We start with an antibody Fv, a heavy-chain and a light-chain variable domain, set against a DUF5808 domain-containing protein from an Acidimicrobiia bacterium. Every structure here is a prediction, and every effect on binding comes from how the modelled interface scores, with nothing measured.

Target: MRTTARTDKKSRSGNWKPLKILALGLVIAAVIKELRLPQEERTWHGALGGFVPYDFRMPTMDKVKHTFWDPEGSIIVDRVFGVGWTINLGAVVAKVRSLAG

Starting design: VH: DVQLQESGPSLVKPSQTLSLTCSVTGDIIELYAWSWIRKFPGNRLEYMGYVNVVGSAKYNPSLKSRISITRDTSKNQYYLDLNSVTTEDTATYYCANRNGTYWGQGTLVTVSA VL: DIVLTQSPATLSVTPGNSVSLSCRASQSINEDLHWYQQKSHESPRLLIKYAYLRESGIPSRFRGRGRGTRFRLSINSVETEDFGMYFCQQIYGTLYTFGGGTKLEIK

Backbone model:
């Protein structure tokens, strides 16, 4: 396998560069959006174009727990810190267990 | 662009079953958890229960023997059934996602003879 | 059972003044508390998540604080569109129960 896959994986890091550039671009866009606001109106959270969520505030431990491990919650959730969405692994595990039986 | 819409009868007789449908557009309901909430005439909110991503429901203990929340992923809908209603079940019923960011417009259900 | 007690039940205020609404939990819920606004003939609107995190699009005049059992929602310089019902909701348990509400009305 697998040595070629590791080498290819490192060489194929270049295939991940457009995704990393997009992610960095979204972060920069969100920061610029906030900096364009008067200082008293800056909230450091919101959505780009009304759609892509961002949140640069200090997260609570409760928000982290609800984001990453909530078996009763949604699978797709907003990222705790940063731009975009993430996966609630607690809900994914619950879903997988229900399919197994 | 996520929208929720309640539908069902506006008038139900005592002892009958109240059945409501929430139609969801803009999201795949199987990936999210969904709630039913009601508002009584005195402006008090009651969280009735929810259905999770595996299709299991959890209910407010005050309703546990009368309530059923189910979903149909092929229709992108979830449902509320409340059995053996009385006039005290008269309320505006809302569907919402569990974290409370999207709500339906609400539907008033009156229970009277 | 986690019971949320909101006070006062009704709060009368002249626009331009500031107010503070209280929510008390029957047990510690850390910061697992949300605040909602509901105006007449509208659906509830999420204002504050996790005690202090303002939802997108919510004006900065709304501020939440608290931890454990005591929580407050402050509205600085109340505007005419702010009148209506305000509810706290706990998300500490699996069932996300609400407080009894505070009606904010014009004095």
């Amino acid at each position: 396998m697998r040595t070629t896959a590791r080498t290819d994986k490192k060489s194929r890091s270049g295939n991940w560069k457009p995704l990393k550039i997009l992610a960095l671009g979204l972060v920069i866009a969100a920061v610029i959006k906030e900096l364009r606001l008067p200082q008293e109106e800056r909230t450091w959270h919101g959505a780009l174009g009304g759609f892509v969520p961002y949140d640069f505030r200090m997260p609570t431990m409760d928000k982290v727990k609800h984001t990453f491990w909530d078996p009763e919650g949604s699978i797709i959730v907003d990222r705790v810190f940063g731009v975009g969405w993430t996966i609630n692994l607690g809900a994914v595990v619950a879903k997988v267990r229900s399919l197994a039986g | 662009d996520v929208q929720l819409q309640e539908s069902g009868p506006s008038l139900v007789k005592p002892s009958q079953t109240l059945s409501l449908t929430c139609s969801v557009t803009g999201d795949i309901i199987e990936l999210y958890a969904w709630s039913w909430i009601r508002k009584f005439p005195g402006n008090r909110l009651e969280y009735m229960g929810y259905v999770n991503v595996v299709g299991s429901a959890k209910y407010n203990p005050s309703l546990k023997s009368r309530i059923s929340i189910t979903r149909d992923t092929s229709k992108n809908q979830y449902y509320l059934d409340l059995n053996s209603v009385t006039t005290e079940d008269t309320a505006t019923y809302y569907c919402a996602n569990r974290n409370g960011t999207y709500w339906g417009q609400g539907t008033l259900v009156t229970v009277s003879a | 059972d986690i019971v949320l007690t909101q006070s006062p039940a009704t709060l009368s205020v002249t626009p331009g003044n500031s107010v503070s609404l209280s929510c008390r939990a029957s047990q510690s819920i850390n910061e697992d508390l949300h605040w909602y606004q509901q105006k007449s003939h509208e659906s509830p609107r999420l204002l504050i998540k996790y005690a202090y995190l303002r939802e997108s699009g919510i004006p900065s005049r709304f501020r939440g604080r608290g931890r454990g059992t005591r929580f407050r929602l402050s509205i600085n310089s109340v505007e005419t569109e702010d009148f209506g019902m305000y509810f706290c909701q706990q998300i500490y348990g699996t069932l996300y129960t609400f407080g009894g509400g505070t009606k904010l009305e014009i004095k």

Numbering runs sequentially along each chain, not by an antibody scheme. The heavy chain sits on the target's loop from D70 to I76, surrounding E72, and reaches the helix carrying K95. The light chain covers the helix bearing D62, K63 and H66, along with the loops around H45 and R57. Each mutant is compared with the parent, meaning the best design so far.

## Mutant 1

Light-chain N30S/D32H/Y50V scores below the parent. In the parent, N30 only grazes the target's D62, D32 hydrogen-bonds to the target's H66, and Y50 lies against the target's D62, K63 and H66. Valine may be too small to replace that ring, but the mutant has no reliable pose, and we cannot separate the mutations.

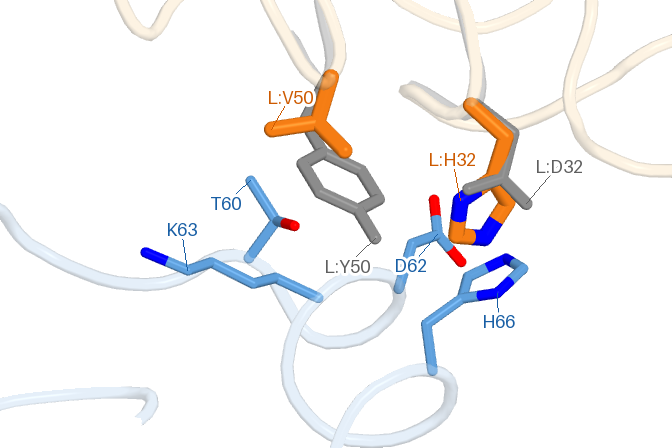
Light-chain D32H/Y50V overlaid on the parent's pose, with old side chains gray, new ones orange, and target T60, D62, K63 and H66 blue. Dashes in these pictures mark polar contacts in a single prediction; the text goes by what most predictions agree on, which may be fewer bonds.

## Mutant 2

Heavy-chain V53L comes out far behind in the prediction. This CDR-H2 valine rests on the target's S74 and I75, while its backbone hydrogen-bonds to the target's K95. With leucine, the complex is no longer placed with confidence, which suggests little room for a longer side chain.

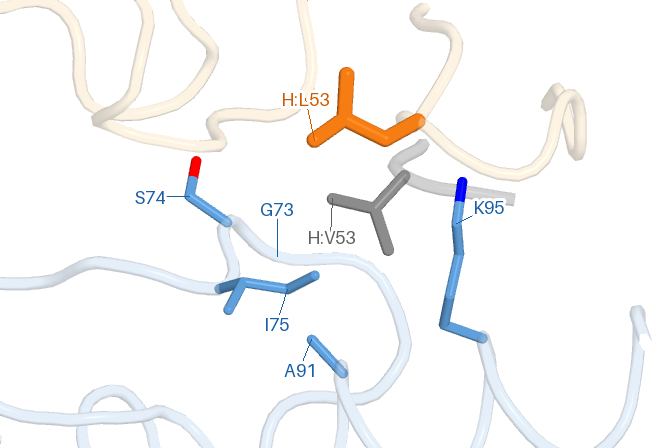
Heavy-chain V53L overlaid on the parent's pose, near target S74, I75 and K95.

## Mutant 3

Light-chain N30G scores level with the parent and is not kept. Glycine, like asparagine, just brushes the target's D62, and neighbouring light-chain E31 gains contact with the target's T60. The asparagine side chain seems dispensable.

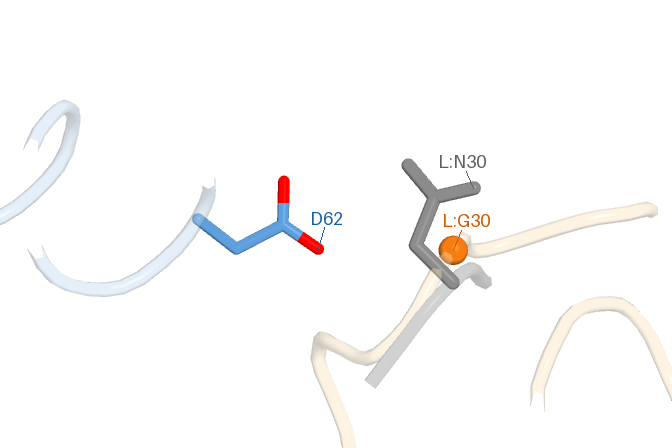
Light-chain N30G beside target D62.

## Mutant 4

Heavy-chain L31M with light-chain N30T/Y52D falls behind in the prediction. Locally, things look attractive: methionine adds packing on the target's I75, threonine hydrogen-bonds to its D62, and aspartate trades tyrosine's contact with its T60 for a salt bridge to R57 and a backbone bond to H45.

Elsewhere, though, light-chain E31 and Y50 lose contacts with the target's D62, and light-chain R54 loses its backbone bond to the target's R57. Those losses may outweigh the gains.

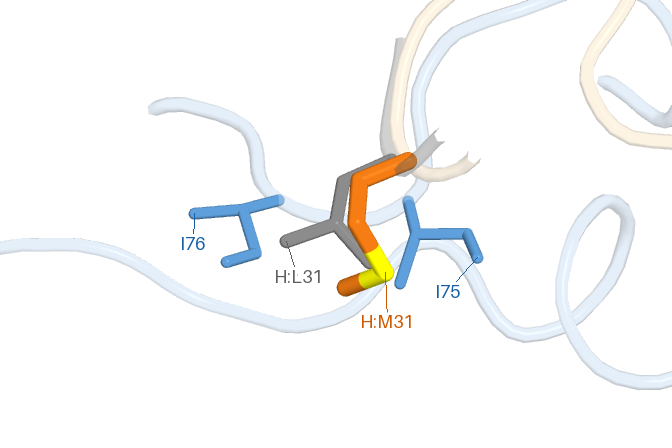
Heavy-chain L31M with target I75 and I76.

## Mutant 5

Heavy-chain Y50R scores far below the parent. The tyrosine, in CDR-H2, both packs against the target's E72 and hydrogen-bonds to it. You might expect arginine to suit a glutamate, yet no dependable pose emerges. Perhaps the ring's shape matters more than extra charge, since heavy-chain K58 already pairs with E72.

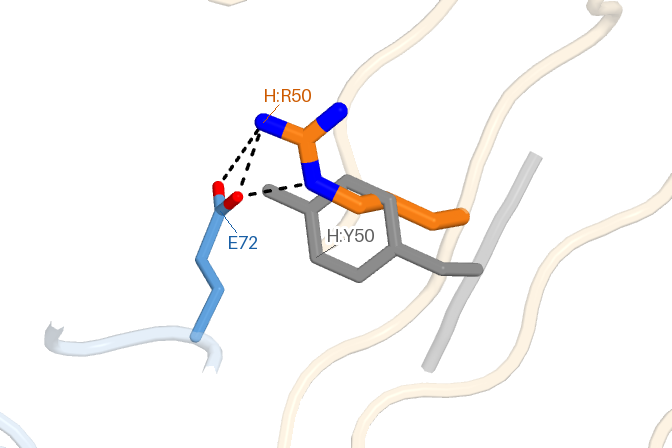
Heavy-chain Y50R beside target E72.

## Mutant 6

With heavy-chain L31F and light-chain L53A/Y96L, the design scores below the parent. Phenylalanine keeps the backbone bond to the target's I75 and adds packing there. But alanine hardly reaches the target's R57, which leucine covered, and position 96 gives up its faint contact with the target's H66 and D70. Heavy-chain R98 also loses its bond to the target's E72 backbone. No single mutation can be blamed.

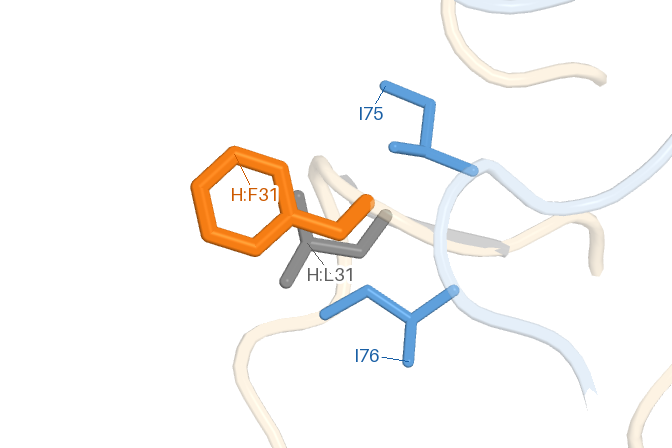
Heavy-chain L31F against target I75 and I76.

## Mutant 7

Heavy-chain V53F with light-chain Y50R/Y96Q lands far behind in the prediction. The pose is too uncertain to read new contacts. Phenylalanine is bulkier still than the leucine tried at heavy-chain 53, so crowding is plausible, but this mutant also removes the light-chain ring from the target's D62 helix and replaces the lightly touching Y96.

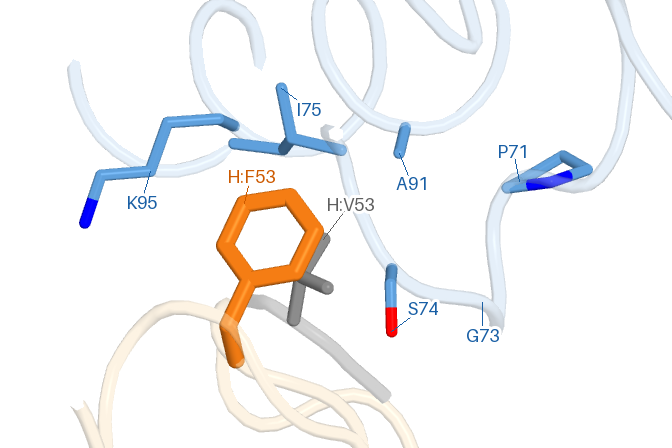
Heavy-chain V53F near target S74, I75 and K95.

## Mutant 8

Heavy-chain Y32N with light-chain N30G/T94L comes out ahead in the prediction and becomes the parent. In CDR-H1, tyrosine lay against the target's S74 and I76; asparagine lets go of I76 and hydrogen-bonds to S74. Both light-chain positions remain marginal, near the target's D62 and E72 respectively.

The surroundings shift too. Heavy-chain E30 swaps its salt bridge with the target's K95 for a backbone bond, heavy-chain A33 and V53 lose contacts with the target's S74, and light-chain L53 reaches the target's K63. A small polar partner may suit the serine, although Y32N is never tested alone.

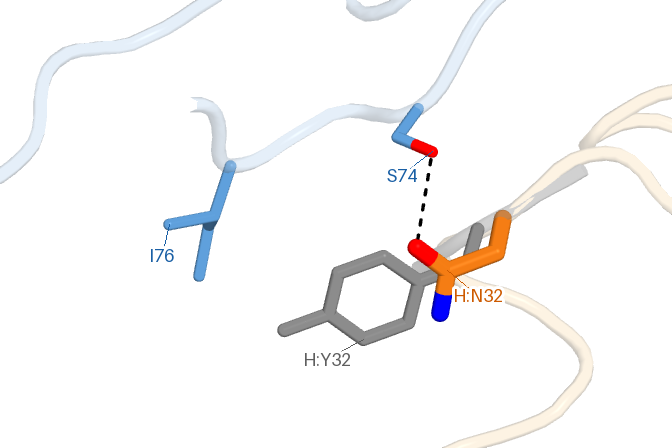
Heavy-chain Y32N with target S74 and I76.

## Mutant 9

Light-chain Y50R/Y52M/I91L scores far below the new parent. There, Y50 covers the target's D62 helix, Y52 touches the target's T60 and bonds to its M58 backbone, and I91 holds its H66 through packing and a backbone bond. The mutant yields no trustworthy pose. Every mutant replacing light-chain Y50 has done this, though always with other mutations present.

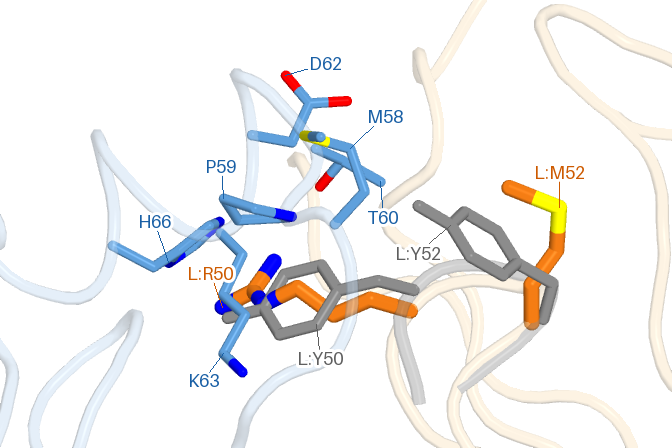
Light-chain Y52M/Y50R overlaid on the parent's pose, near target M58, T60, D62, K63 and H66.

## Mutant 10

Light-chain D32N scores above the parent and is carried forward. The CDR-L1 aspartate sat close to the target's D62, negative against negative. Asparagine has nearly the same shape but is neutral and can donate hydrogen bonds: it keeps the bond to the target's H66 and adds one to D62. The likely explanation is that a repulsion has become an attraction.

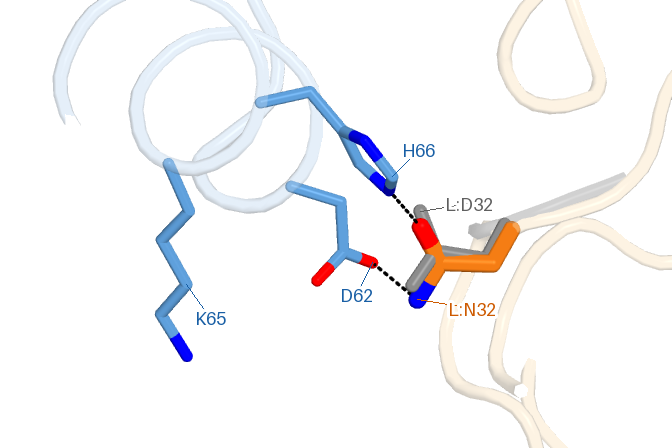
Light-chain D32N with target D62, K65 and H66.

## Mutant 11

Light-chain L53V drops far behind in the prediction. Leucine, in CDR-L2, lies against the target's R57 and K63, whose long side chains offer nonpolar surface. The shorter valine leaves both and touches the target's H45 instead, while heavy-chain V54 loses contact with the target's K95. Leucine's reach appears to help seat the whole Fv.

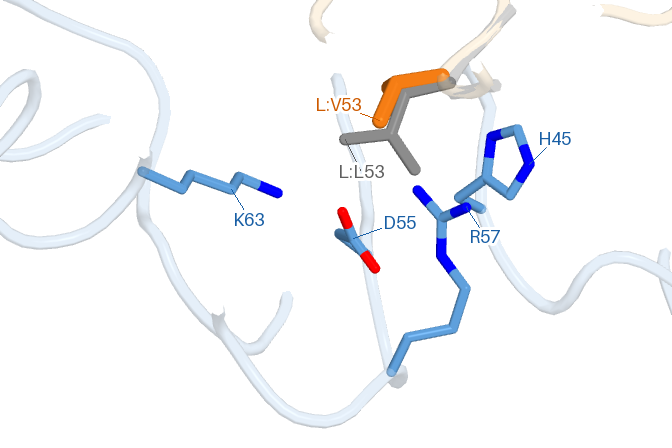
Light-chain L53V, with the parent overlaid on the new pose, near target H45, R57 and K63.

## Mutant 12

Heavy-chain T101D with light-chain R54L/S56D scores above the parent and takes its place. Heavy-chain 101 has no stable target contact either way. Light-chain 54 keeps its backbone bonds to the target's H45 and R57, and D56 settles against the target's G46, which serine only skimmed. These small differences hardly explain the gain. Less positive charge near R57 might help, but no mutation is isolated.

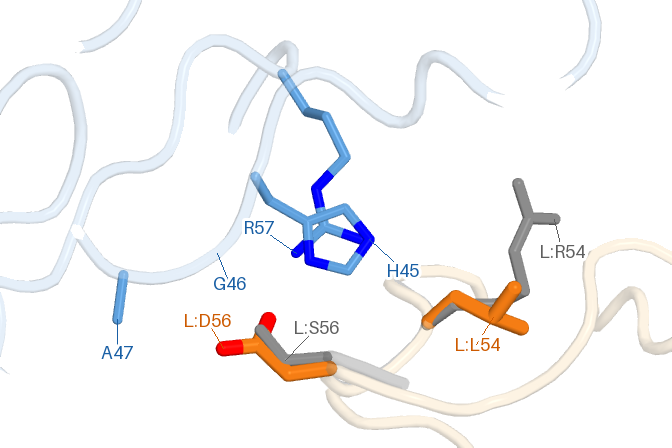
Light-chain R54L/S56D near target H45, G46, A47 and R57.

## Mutant 13

Light-chain Y52W/L53V/L54Y comes out far behind in the prediction. Tryptophan still touches the target's T60 but loses tyrosine's bond to its M58 backbone. Valine scarcely reaches the target's R57 and K63, and position 54 loses its backbone bond to R57. Since L53V alone scored far below its parent, it could account for much of this.

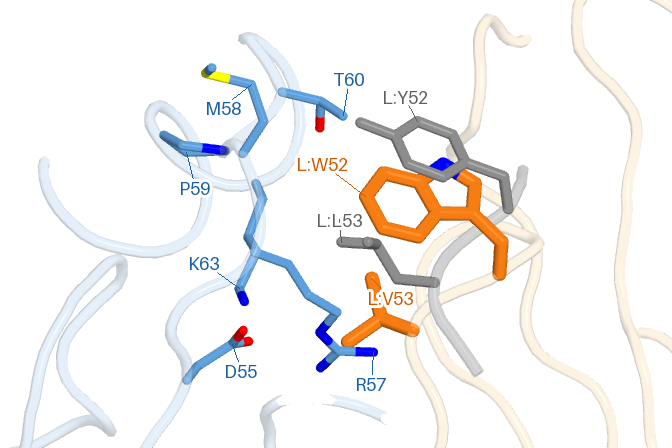
Light-chain L53V/Y52W near target R57, M58, T60 and K63.

## Mutant 14

Heavy-chain N52T scores far below the parent. Threonine still touches the target's E72, but asparagine's hydrogen bond to it is gone, as is the backbone bond from heavy-chain E30 to the target's K95. Threonine's hydroxyl probably cannot reach where the longer amide did.

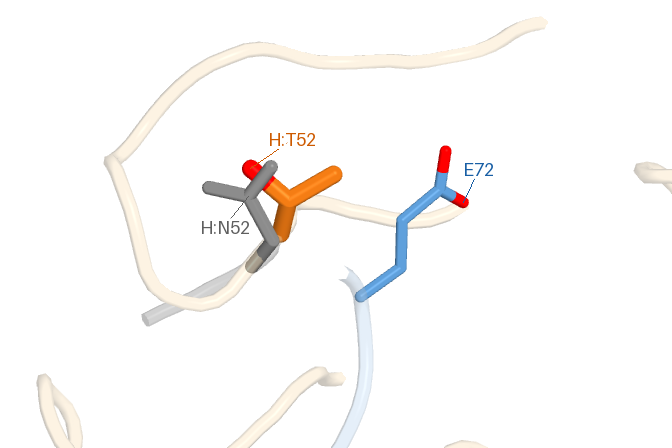
Heavy-chain N52T beside target E72.

## Mutant 15

Light-chain G30N/N32D/D56S, which restores the starting residues at those positions, finishes far behind in the prediction. Position 30 stays marginal, D32 again faces the like charge of the target's D62, and serine loosens the contact with its G46. Heavy-chain R98 also loses its salt bridge to the target's D70, and light-chain I91 its backbone bond to the target's H66. This fits the result for D32N, though the other reversions may contribute.

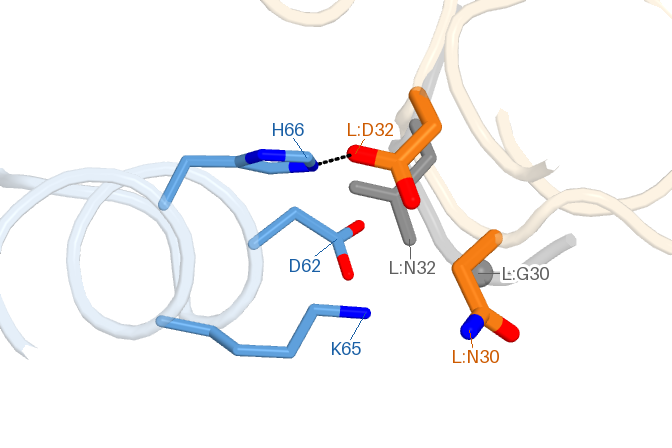
Light-chain N32D/G30N near target D62, K65 and H66.

## Mutant 16

Heavy-chain Y50F comes out about even in the prediction, so the parent stays. Phenylalanine loses the hydrogen bond to the target's E72 but keeps the packing, and light-chain L94 and heavy-chain V53 gain contact with the target's E72 and I75 respectively. Taken with Y50R, this suggests the ring matters more than its hydroxyl.

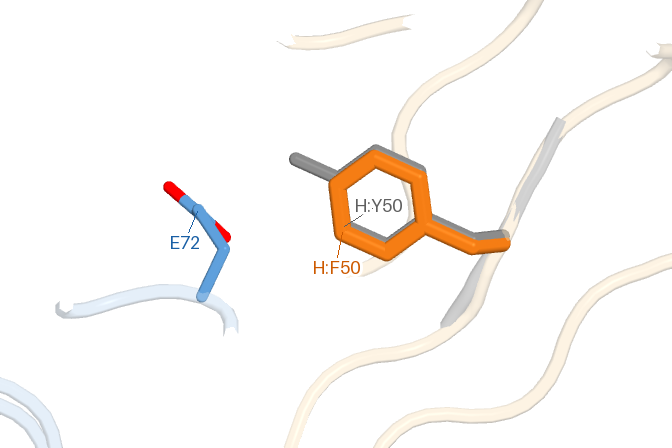
Heavy-chain Y50F against target E72.

## What this target wants

The best design is mutant 12, which scores far above the start and has a confidently predicted interface. It carries heavy-chain Y32N/T101D and light-chain N30G/D32N/R54L/S56D/T94L.

Final design: VH: DVQLQESGPSLVKPSQTLSLTCSVTGDIIELNAWSWIRKFPGNRLEYMGYVNVVGSAKYNPSLKSRISITRDTSKNQYYLDLNSVTTEDTATYYCANRNGDYWGQGTLVTVSA VL: DIVLTQSPATLSVTPGNSVSLSCRASQSIGENLHWYQQKSHESPRLLIKYAYLLEDGIPSRFRGRGRGTRFRLSINSVETEDFGMYFCQQIYGLLYTFGGGTKLEIK

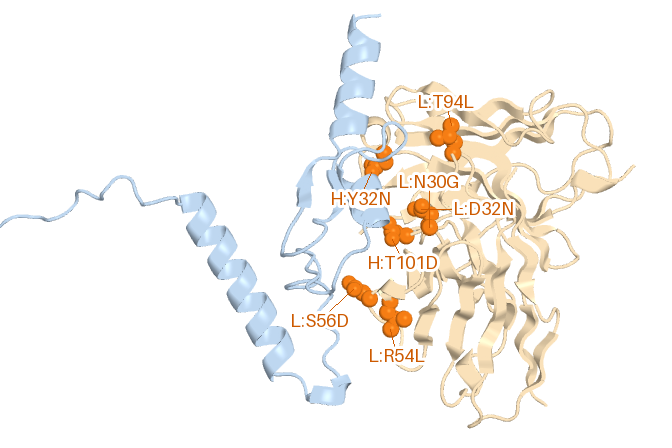
The final complex, with the target pale blue, the binder pale orange, and side chains that differ from the start as orange spheres.

Around the target's E72, the predictions favor an aromatic ring at heavy-chain 50 and a hydrogen-bonding asparagine at 52, with K58 and R98 retained for salt bridges to the target's E72 and D70. They favor a compact valine at heavy-chain 53 and, less certainly, asparagine at heavy-chain 32 against the target's S74.

On the light chain, they favor a neutral amide at 32 between the target's D62 and H66, and leucine at 53 to span its R57 and K63. Light-chain Y50, Y52 and I91 look worth keeping, and L54 and D56 belong to a favorable combination, though none was tested alone.

The things to avoid, by these predictions, are negative charge at light-chain 32, shorter side chains at light-chain 53 or heavy-chain 52, extra bulk at heavy-chain 53, and arginine in place of the heavy-chain 50 ring.